The target is a DUF1659 domain-containing protein from Clostridium oceanicum.

Target sequence: MAVAAHKNDSDIVLTLAAGLDKDGKEILRRKTISKINVNANDEDLFTIATEIEKVLMYEVREINRVDKSALIQEG

Starting antibody Fv, numbered sequentially along each chain: VH: QVQLQQPGAELVMPGASVKLSCKASGYTFTSYLIHWVKQRPGEGLEWIGEIIPKLGLTNDNQKFKGKATLTVDKSSSTAYMQLSSLTSEDSAVYYCARGDPRLKNSLVMAYWGQGTSVTVSS VL: DIQMTQSPSSLSASLGGKVTITCKASQDINILLAWYQHKPGKGPRLLIHYADKLVPGIPSRFSGSGSGRDYSFSISNLEPVDIATYYCLQDYDRDTFGAGTKLELK

Modelled complex:
Amino acid sequence: MAVAAHKNDSDIVLTLAAGLDKDGKEILRRKTISKINVNANDEDLFTIATEIEKVLMYEVREINRVDKSALIQEG
Amino acid sequence: QVQLQQPGAELVMPGASVKLSCKASGYTFTSYLIHWVKQRPGEGLEWIGEIIPKLGLTNDNQKFKGKATLTVDKSSSTAYMQLSSLTSEDSAVYYCARGDPRLKNSLVMAYWGQGTSVTVSS
Amino acid sequence: DIQMTQSPSSLSASLGGKVTITCKASQDINILLAWYQHKPGKGPRLLIHYADKLVPGIPSRFSGSGSGRDYSFSISNLEPVDIATYYCLQDYDRDTFGAGTKLELK
Repeated sequence: MAVAAHKNDSDIVLTLAAGLDKDGKEILRRKTISKINVNANDEDLFTIATEIEKVLMYEVREINRVDKSALIQEG
Repeated sequence: QVQLQQPGAELVMPGASVKLSCKASGYTFTSYLIHWVKQRPGEGLEWIGEIIPKLGLTNDNQKFKGKATLTVDKSSSTAYMQLSSLTSEDSAVYYCARGDPRLKNSLVMAYWGQGTSVTVSS
Repeated sequence: DIQMTQSPSSLSASLGGKVTITCKASQDINILLAWYQHKPGKGPRLLIHYADKLVPGIPSRFSGSGSGRDYSFSISNLEPVDIATYYCLQDYDRDTFGAGTKLELK
């Protein structure tokens, strides 16, 4: 039985530093960017994330690519 | 001063599409996210999604997948939301909103338009 | 998605009194919670962000508190202009409003 993954959705998920709480701990939040081209390479997505950082005026702590794939039996 | 101008009302036919506008002024349009929010009569507020105007990139509520499409026209400093395949469930007031960087929270919806009342005639 | 459970759905209170509204998140939202006032015919008005930070220009009789999943909002010395519907909003990820609390005068 042959099964293939067909990527059909890609998101960028950013972890952003939103400042400090009253105890001096860093507040972390997430920003998801939906509907990224599933065929975009990782370098292009990283560049997009750095451009988003400039617009949001938050420091980015982590950049994640999240892909969703359908598992399809090939006949 | 920051302003988000929305048309007051739209009357549309079931099954049609409508493109709602949100014209920004008083700031650099490409520097701030634009959010969209829905409120049906007698119901609460519901976040539809947001767009980063400089990049045309969105974060969308999955509930509105296939219903709402967010775009911008940078040359006119205008954000748009297109609602497709309209039904009576789409009759609502639709707001656009922007963050306020002076709050050191650019993602919170601090400046709001007055809303567009969409009525889908049956 | 993060669910926000707002309580109560409605309140009746006397002028000069105090009311408290709560919101519970389905997960830790790291104090990334805002409170809005909404009156018919107008856009919502941001009152508080980061759980307890009062927006400039908002009267100090409005206050907020909380952490983790549990958040509270209070209005002291109620005035007629405070008649509105109040919403919490989590802005940790993919914004979610609470269902709202309608405030009425007795």

All structures and binding effects are model predictions, and experiments might show otherwise.

## Mutant 1: light 91

The mutation light D91→K replaces a CDR-L3 aspartate that forms a salt bridge with target R29. It is predicted to destabilize the complex, so the starting design remains the parent sequence. The lysine's backbone hydrogen-bonds to R29, but its positive charge sits near the arginine, probably turning attraction into repulsion.

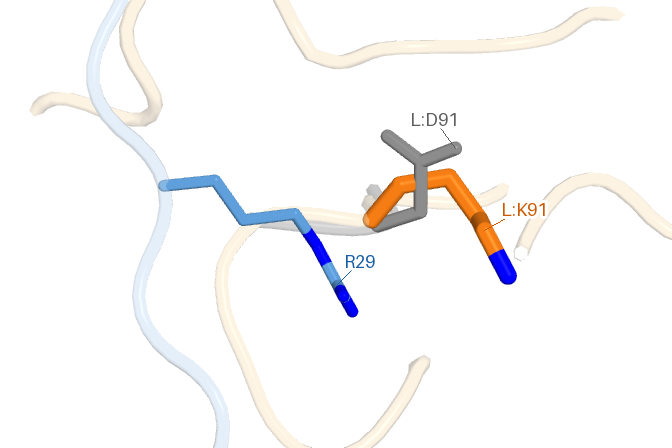
Light D91→K beside target R29, with the old side chain gray, the new one orange and target residues blue. The close-ups each come from a single predicted structure, whose polar contacts are dashed; the description keeps to bonds found in a majority of the models.

## Mutant 2: heavy 32, 106 and 107

Heavy Y32→F/S106→Y/L107→M alters CDR-H1 and CDR-H3. Y32 has no stable contact, S106 hydrogen-bonds to target L56 and Y58, and L107 rests against target R29, K31 and Y58. Predicted binding is essentially unchanged, and the parent sequence stays. Y106 packs against target M57 and Y58, and M107 additionally reaches target L16 and L56. The extra packing may be offset by the lost hydrogen bond to L56.

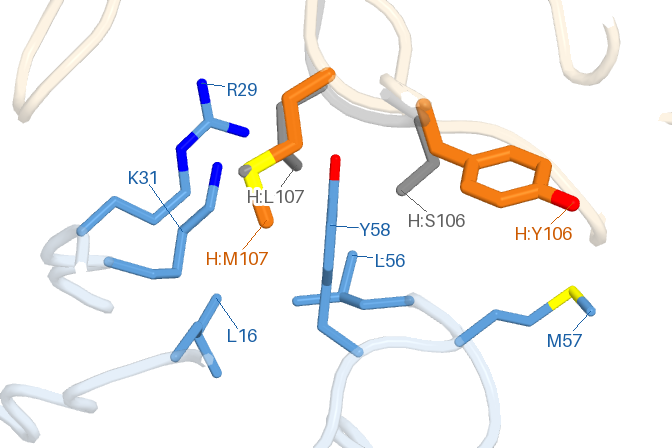
Heavy S106→Y/L107→M with target L16, R29, K31, L56, M57 and Y58.

## Mutant 3: heavy 107

Heavy L107→D puts an acid in place of the leucine lying against target R29, K31 and Y58. The mutant is predicted to bind better and becomes the parent sequence. D107 forms salt bridges with both basic residues and hydrogen-bonds to Y58. A carboxylate probably suits this positive patch better than leucine or methionine.

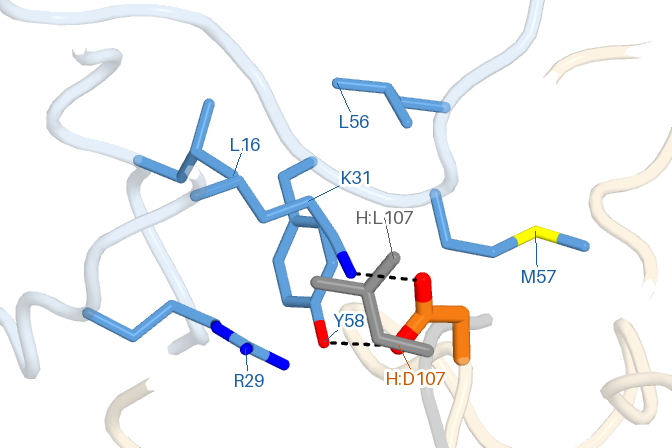
Heavy L107→D with target R29, K31, Y58 and their neighbors.

## Mutant 4: heavy 50

Heavy E50→L removes a CDR-H2 glutamate that pairs with target K31. This is expected to hurt binding and is not kept. Leucine only grazes K31, likely leaving the lysine's charge less well compensated.

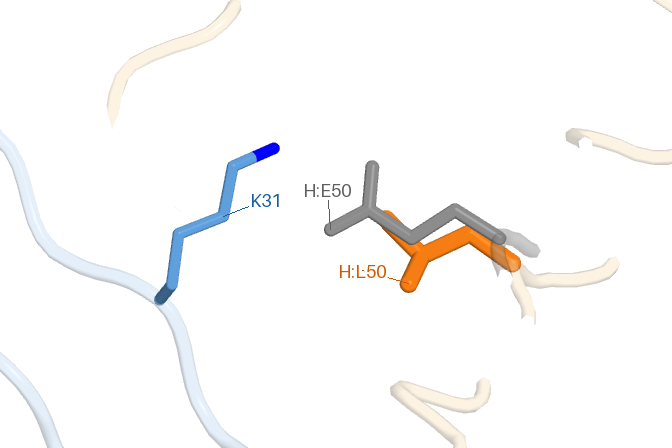
Heavy E50→L beside target K31.

## Mutant 5: heavy 33, light 53 and 92

In the parent sequence, heavy L33 (CDR-H1) touches target L56, and light K53 (CDR-L2) has no lasting contact. Light Y92 (CDR-L3) lies against target L28 and R29, with a backbone hydrogen bond to target R30. Heavy L33→V/light K53→R/light Y92→F is predicted to stabilize the complex, and all three mutations carry forward.

V33 retains the L56 contact, F92 keeps the backbone bond while packing against R29 and R30, and R53 hydrogen-bonds to the backbone of target L20. That added bond may contribute, but the individual effects cannot be separated.

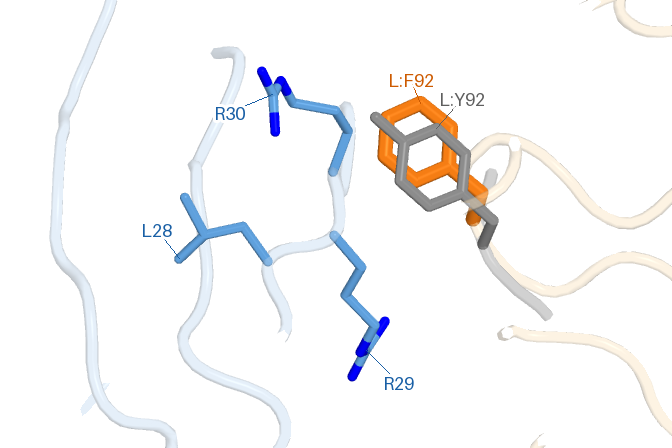
Light Y92→F with target L28, R29 and R30.

## Mutant 6: heavy 55, 57 and 59

Heavy L55→W/L57→Y/N59→S reshapes CDR-H2. L55 contacts target E51 and I52, L57 contacts target I33 and I52, and N59 packs against and hydrogen-bonds to target T32. The mutant is predicted to bind worse and is dropped. W55 reaches target V55, Y57 reaches target I36 and I48, and S59 keeps the hydrogen bond. However, heavy V33 and I52 lose target L56, suggesting that the bulky rings disturb the fit against the helix.

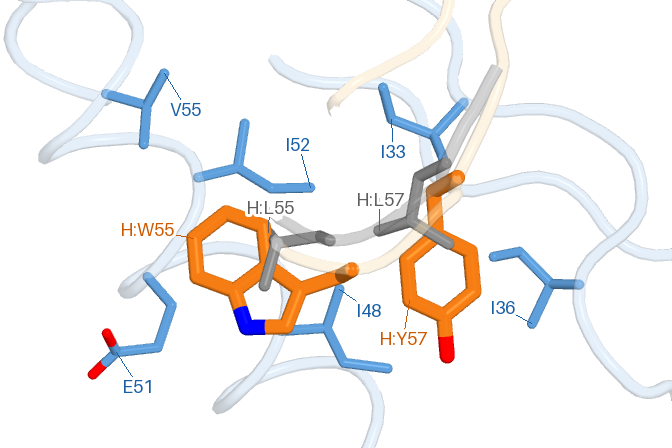
Heavy L55→W/L57→Y with target I33, I36, I48, E51, I52 and V55.

## Mutant 7: heavy 53 and 108, light 93

Heavy P53→T/heavy V108→A/light D93→W changes two residues without persistent contacts, in CDR-H2 and CDR-H3, and a CDR-L3 aspartate resting against target R30. The combination is expected to help binding and becomes the parent sequence.

W93 covers target V13 and R30 and hydrogen-bonds to target T32, while T53 and A108 remain out of contact. Heavy D107 loses its R29 salt bridge and Y58 hydrogen bond but still pairs with target K31. The indole's broad cover of the target strands is a plausible source of the gain, though this mutant does not isolate it.

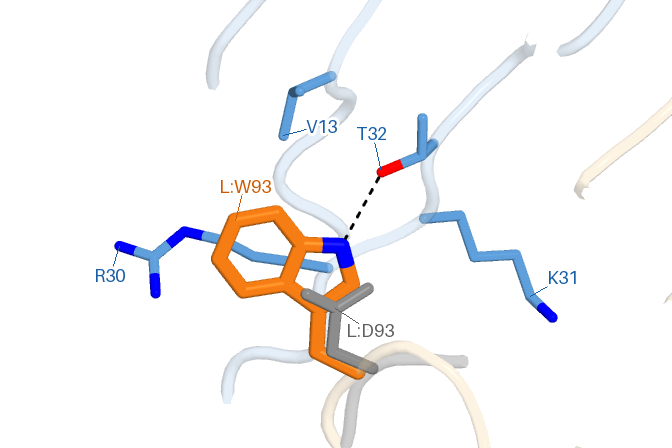
Light D93→W with target V13, R30, K31 and T32.

## Mutant 8: heavy 30, 55 and 58

Heavy T30 (CDR-H1) grazes target V55, heavy L55 touches target E51 and I52, and the heavy T58 backbone hydrogen-bonds to target S34. Heavy T30→I/L55→I/T58→W is predicted to destabilize the complex and is set aside. I30 remains marginal, I55 loses E51, and W58 gains target K35 but keeps only part of the bonding to S34. Heavy D60 also leaves S34, so a looser hold on this loop may contribute.

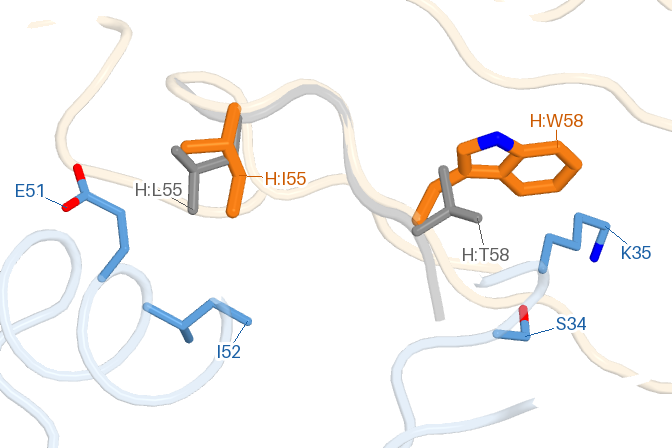
Heavy L55→I/T58→W with target S34, K35, E51 and I52.

## Mutant 9: light 93

Light W93→D restores the original aspartate in place of the tryptophan contacting target V13, R30 and T32. The reversion is predicted to bind worse, so W93 stays. D93 forms a salt bridge with R30 but gives up V13 and T32. This single mutation suggests that the ring's packing and hydrogen bond outweigh a charge pair here.

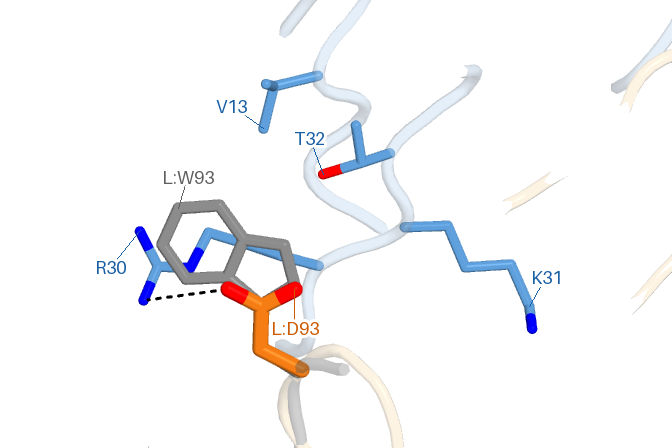
Light W93→D with target V13, R30, K31 and T32.

## Mutant 10: heavy 33 and 107, light 93

Heavy V33→D/heavy D107→L/light W93→D replaces residues that engage, respectively, target L56, target R29 and K31, and target V13, R30 and T32. It is expected to hurt binding and is not adopted. D33 trades L56 for a salt bridge with K31, L107 touches only R29, and D93 only R30. The new bridge apparently cannot make up for reversing two favorable mutations.

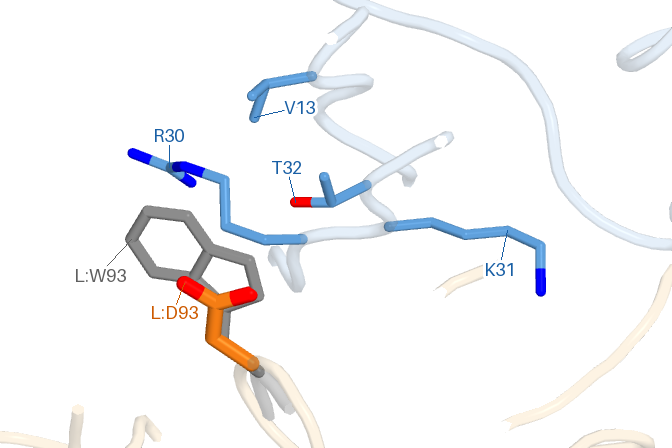
Light W93→D within the triple mutant, with target V13, R30, K31 and T32.

## Mutant 11: heavy 32 and 50, light 50

Heavy Y32 brushes target L56, and heavy E50 pairs with target K31. Light Y50 (CDR-L2) packs against target A18 and I27 and hydrogen-bonds to A18 and R29. Heavy Y32→F/heavy E50→K/light Y50→K is predicted to bind far worse and is discarded. No reliable bound structure emerges, so the new contacts are unknown. Repulsion between the added lysines and target K31 and R29 is one possible cause.

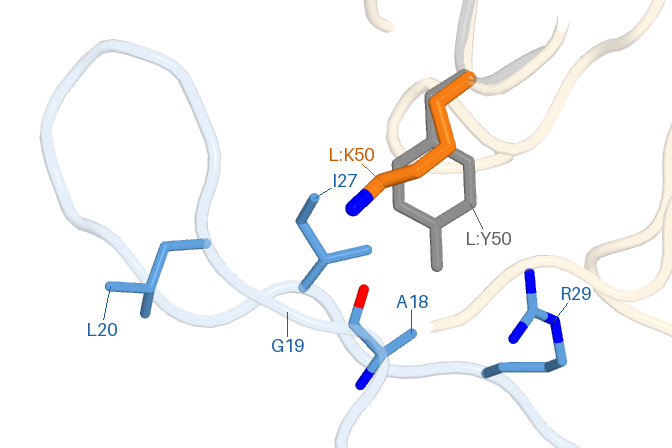
Light Y50→K, laid onto the parent's pose, with target A18, G19, L20, I27 and R29.

## Mutant 12: heavy 55, light 53 and 93

Heavy L55→Y/light R53→P/light W93→K alters the contacts with target E51 and I52, the target L20 backbone, and target V13, R30 and T32, respectively. The mutant is predicted to destabilize the complex strongly, and the parent sequence stands. Y55 adds a hydrogen bond to E51, but P53 loses L20 and K93 scarcely reaches R30. The light-chain losses probably outweigh the added bond.

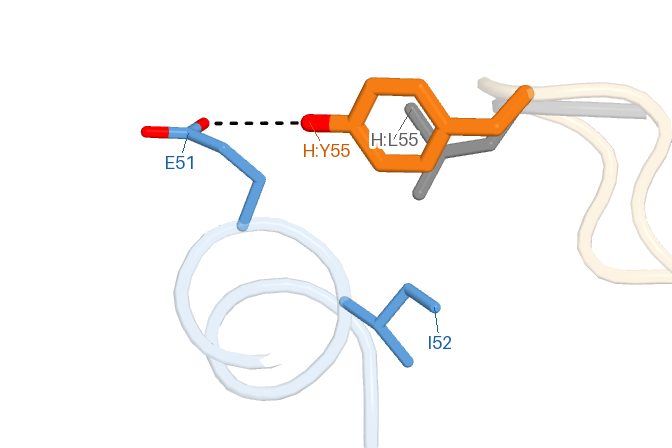
Heavy L55→Y with target E51 and I52.

## Mutant 13: heavy 58 and 105, light 93

Heavy T58 bonds to target S34, and light W93 contacts target V13, R30 and T32. Heavy N105 (CDR-H3) lies against target A18 and G19, its backbone bonded to target R29. Heavy T58→D/heavy N105→V/light W93→E is expected to hurt binding substantially and is not kept.

D58 and heavy D60 lose their bonds to S34, and V105 touches A18 and target Y58 without bonding to R29. E93 pairs with R30 and bonds to T32 but misses V13. As with aspartate, an acid at light 93 seems unable to replace the ring, although the heavy-chain losses may matter as much.

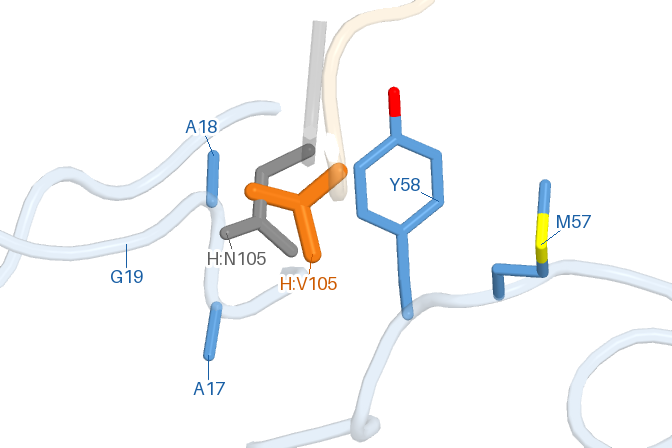
Heavy N105→V with target A17, A18, G19, M57 and Y58.

## Mutant 14: heavy 50 and 106, light 92

Heavy E50→W/heavy S106→E/light F92→Q replaces the glutamate paired with target K31, a serine grazing target R29, and a phenylalanine that packs against target L28 and bonds to R30. The mutant is predicted to bind much worse and is dropped. W50 packs against K31 and target L56, E106 engages target L56 through Y58, and Q92 keeps only the backbone bond. Losing the E50 salt bridge is a likely factor, as in mutant 4.

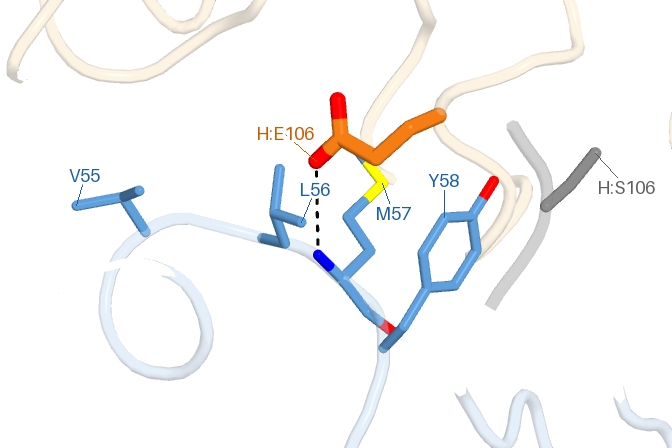
Heavy S106→E with target V55, L56, M57 and Y58, the old binder laid onto the new pose.

## Mutant 15: heavy 52, light 32 and 50

Heavy I52 (CDR-H2) contacts target I52 and L56, light L32 (CDR-L1) contacts target I27 and R29, and light Y50 engages target A18, I27 and R29. Heavy I52→A/light L32→W/light Y50→T is predicted to destabilize the complex severely and is discarded. The binder cannot be placed with confidence. The smaller side chains may leave gaps and the tryptophan may crowd its site, but no contacts are available to confirm this.

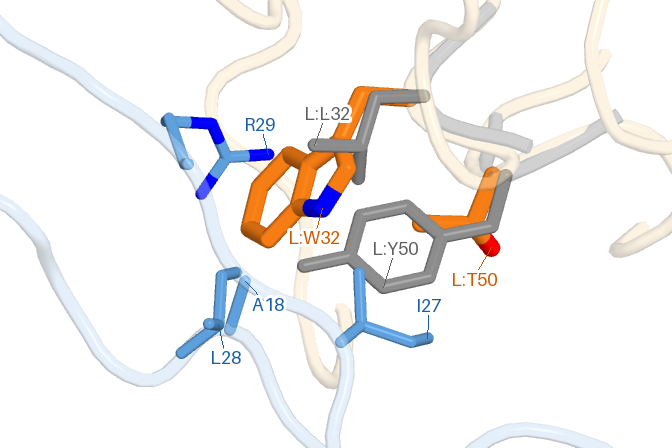
Light L32→W/Y50→T, laid onto the parent's pose, with target A18, I27, L28 and R29.

## Mutant 16: heavy 50

Heavy E50→Q neutralizes the partner of target K31 while nearly preserving its shape. It is predicted to bind far worse, so E50 stays. Q50 still hydrogen-bonds to K31, but the salt bridge is gone, and contacts with target L56 and S34 are lost elsewhere. Together with the leucine result, this points to the negative charge as the important feature.

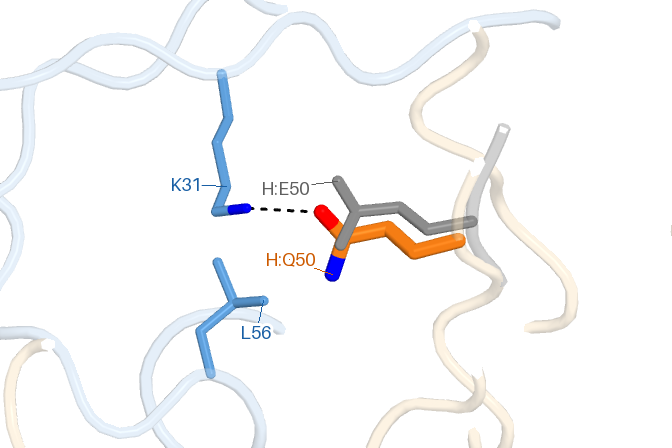
Heavy E50→Q with target K31 and L56.

## Mutant 17: heavy 30

Heavy T30→E changes a residue that only skims target V55. It is expected to make little difference to binding, and the parent sequence is retained. E30 is equally peripheral, which probably explains the tolerance.

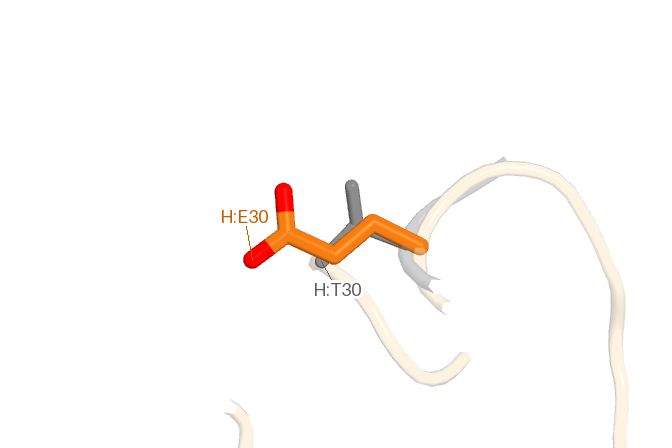
Heavy T30→E, with no target residue close enough to be drawn.

## Final design and target preferences

The best design is mutant 7, carrying heavy L33→V/P53→T/L107→D/V108→A and light K53→R/Y92→F/D93→W. It is predicted to bind far better than the starting antibody, and its modelled interface is confident.

Final sequence: VH: QVQLQQPGAELVMPGASVKLSCKASGYTFTSYVIHWVKQRPGEGLEWIGEIITKLGLTNDNQKFKGKATLTVDKSSSTAYMQLSSLTSEDSAVYYCARGDPRLKNSDAMAYWGQGTSVTVSS VL: DIQMTQSPSSLSASLGGKVTITCKASQDINILLAWYQHKPGKGPRLLIHYADRLVPGIPSRFSGSGSGRDYSFSISNLEPVDIATYYCLQDFWRDTFGAGTKLELK

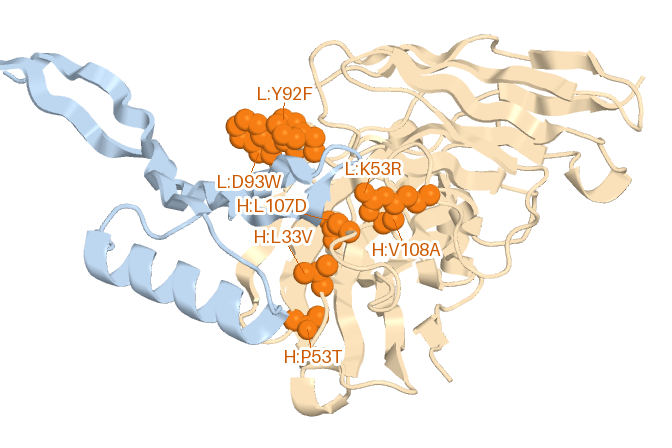
The final complex, with the target pale blue, the binder pale orange and side chains that differ from the start as orange spheres.

The predictions favor acids facing target R29 and K31: light D91 at R29, and heavy E50 and D107 at K31. At light 93 they instead favor tryptophan, spanning target V13, R30 and T32. Single mutations support each of these choices.

Evidence for the remaining positions comes from combined mutations and is less certain. It favors aliphatic residues at heavy 33, 52, 55 and 57 against the target helix around I52 and L56, with heavy T58 and D60 holding target S34. On the light chain, L32, Y50 and F92 cover the strand from target I27 to R30, and R53 reaches the target L20 backbone.

The predictions disfavor neutralizing heavy E50, placing lysine near the basic strand, or exchanging light W93 for a charged residue. Bulky aromatics in CDR-H2 appear only in mutants predicted to bind worse, despite the new contacts they make.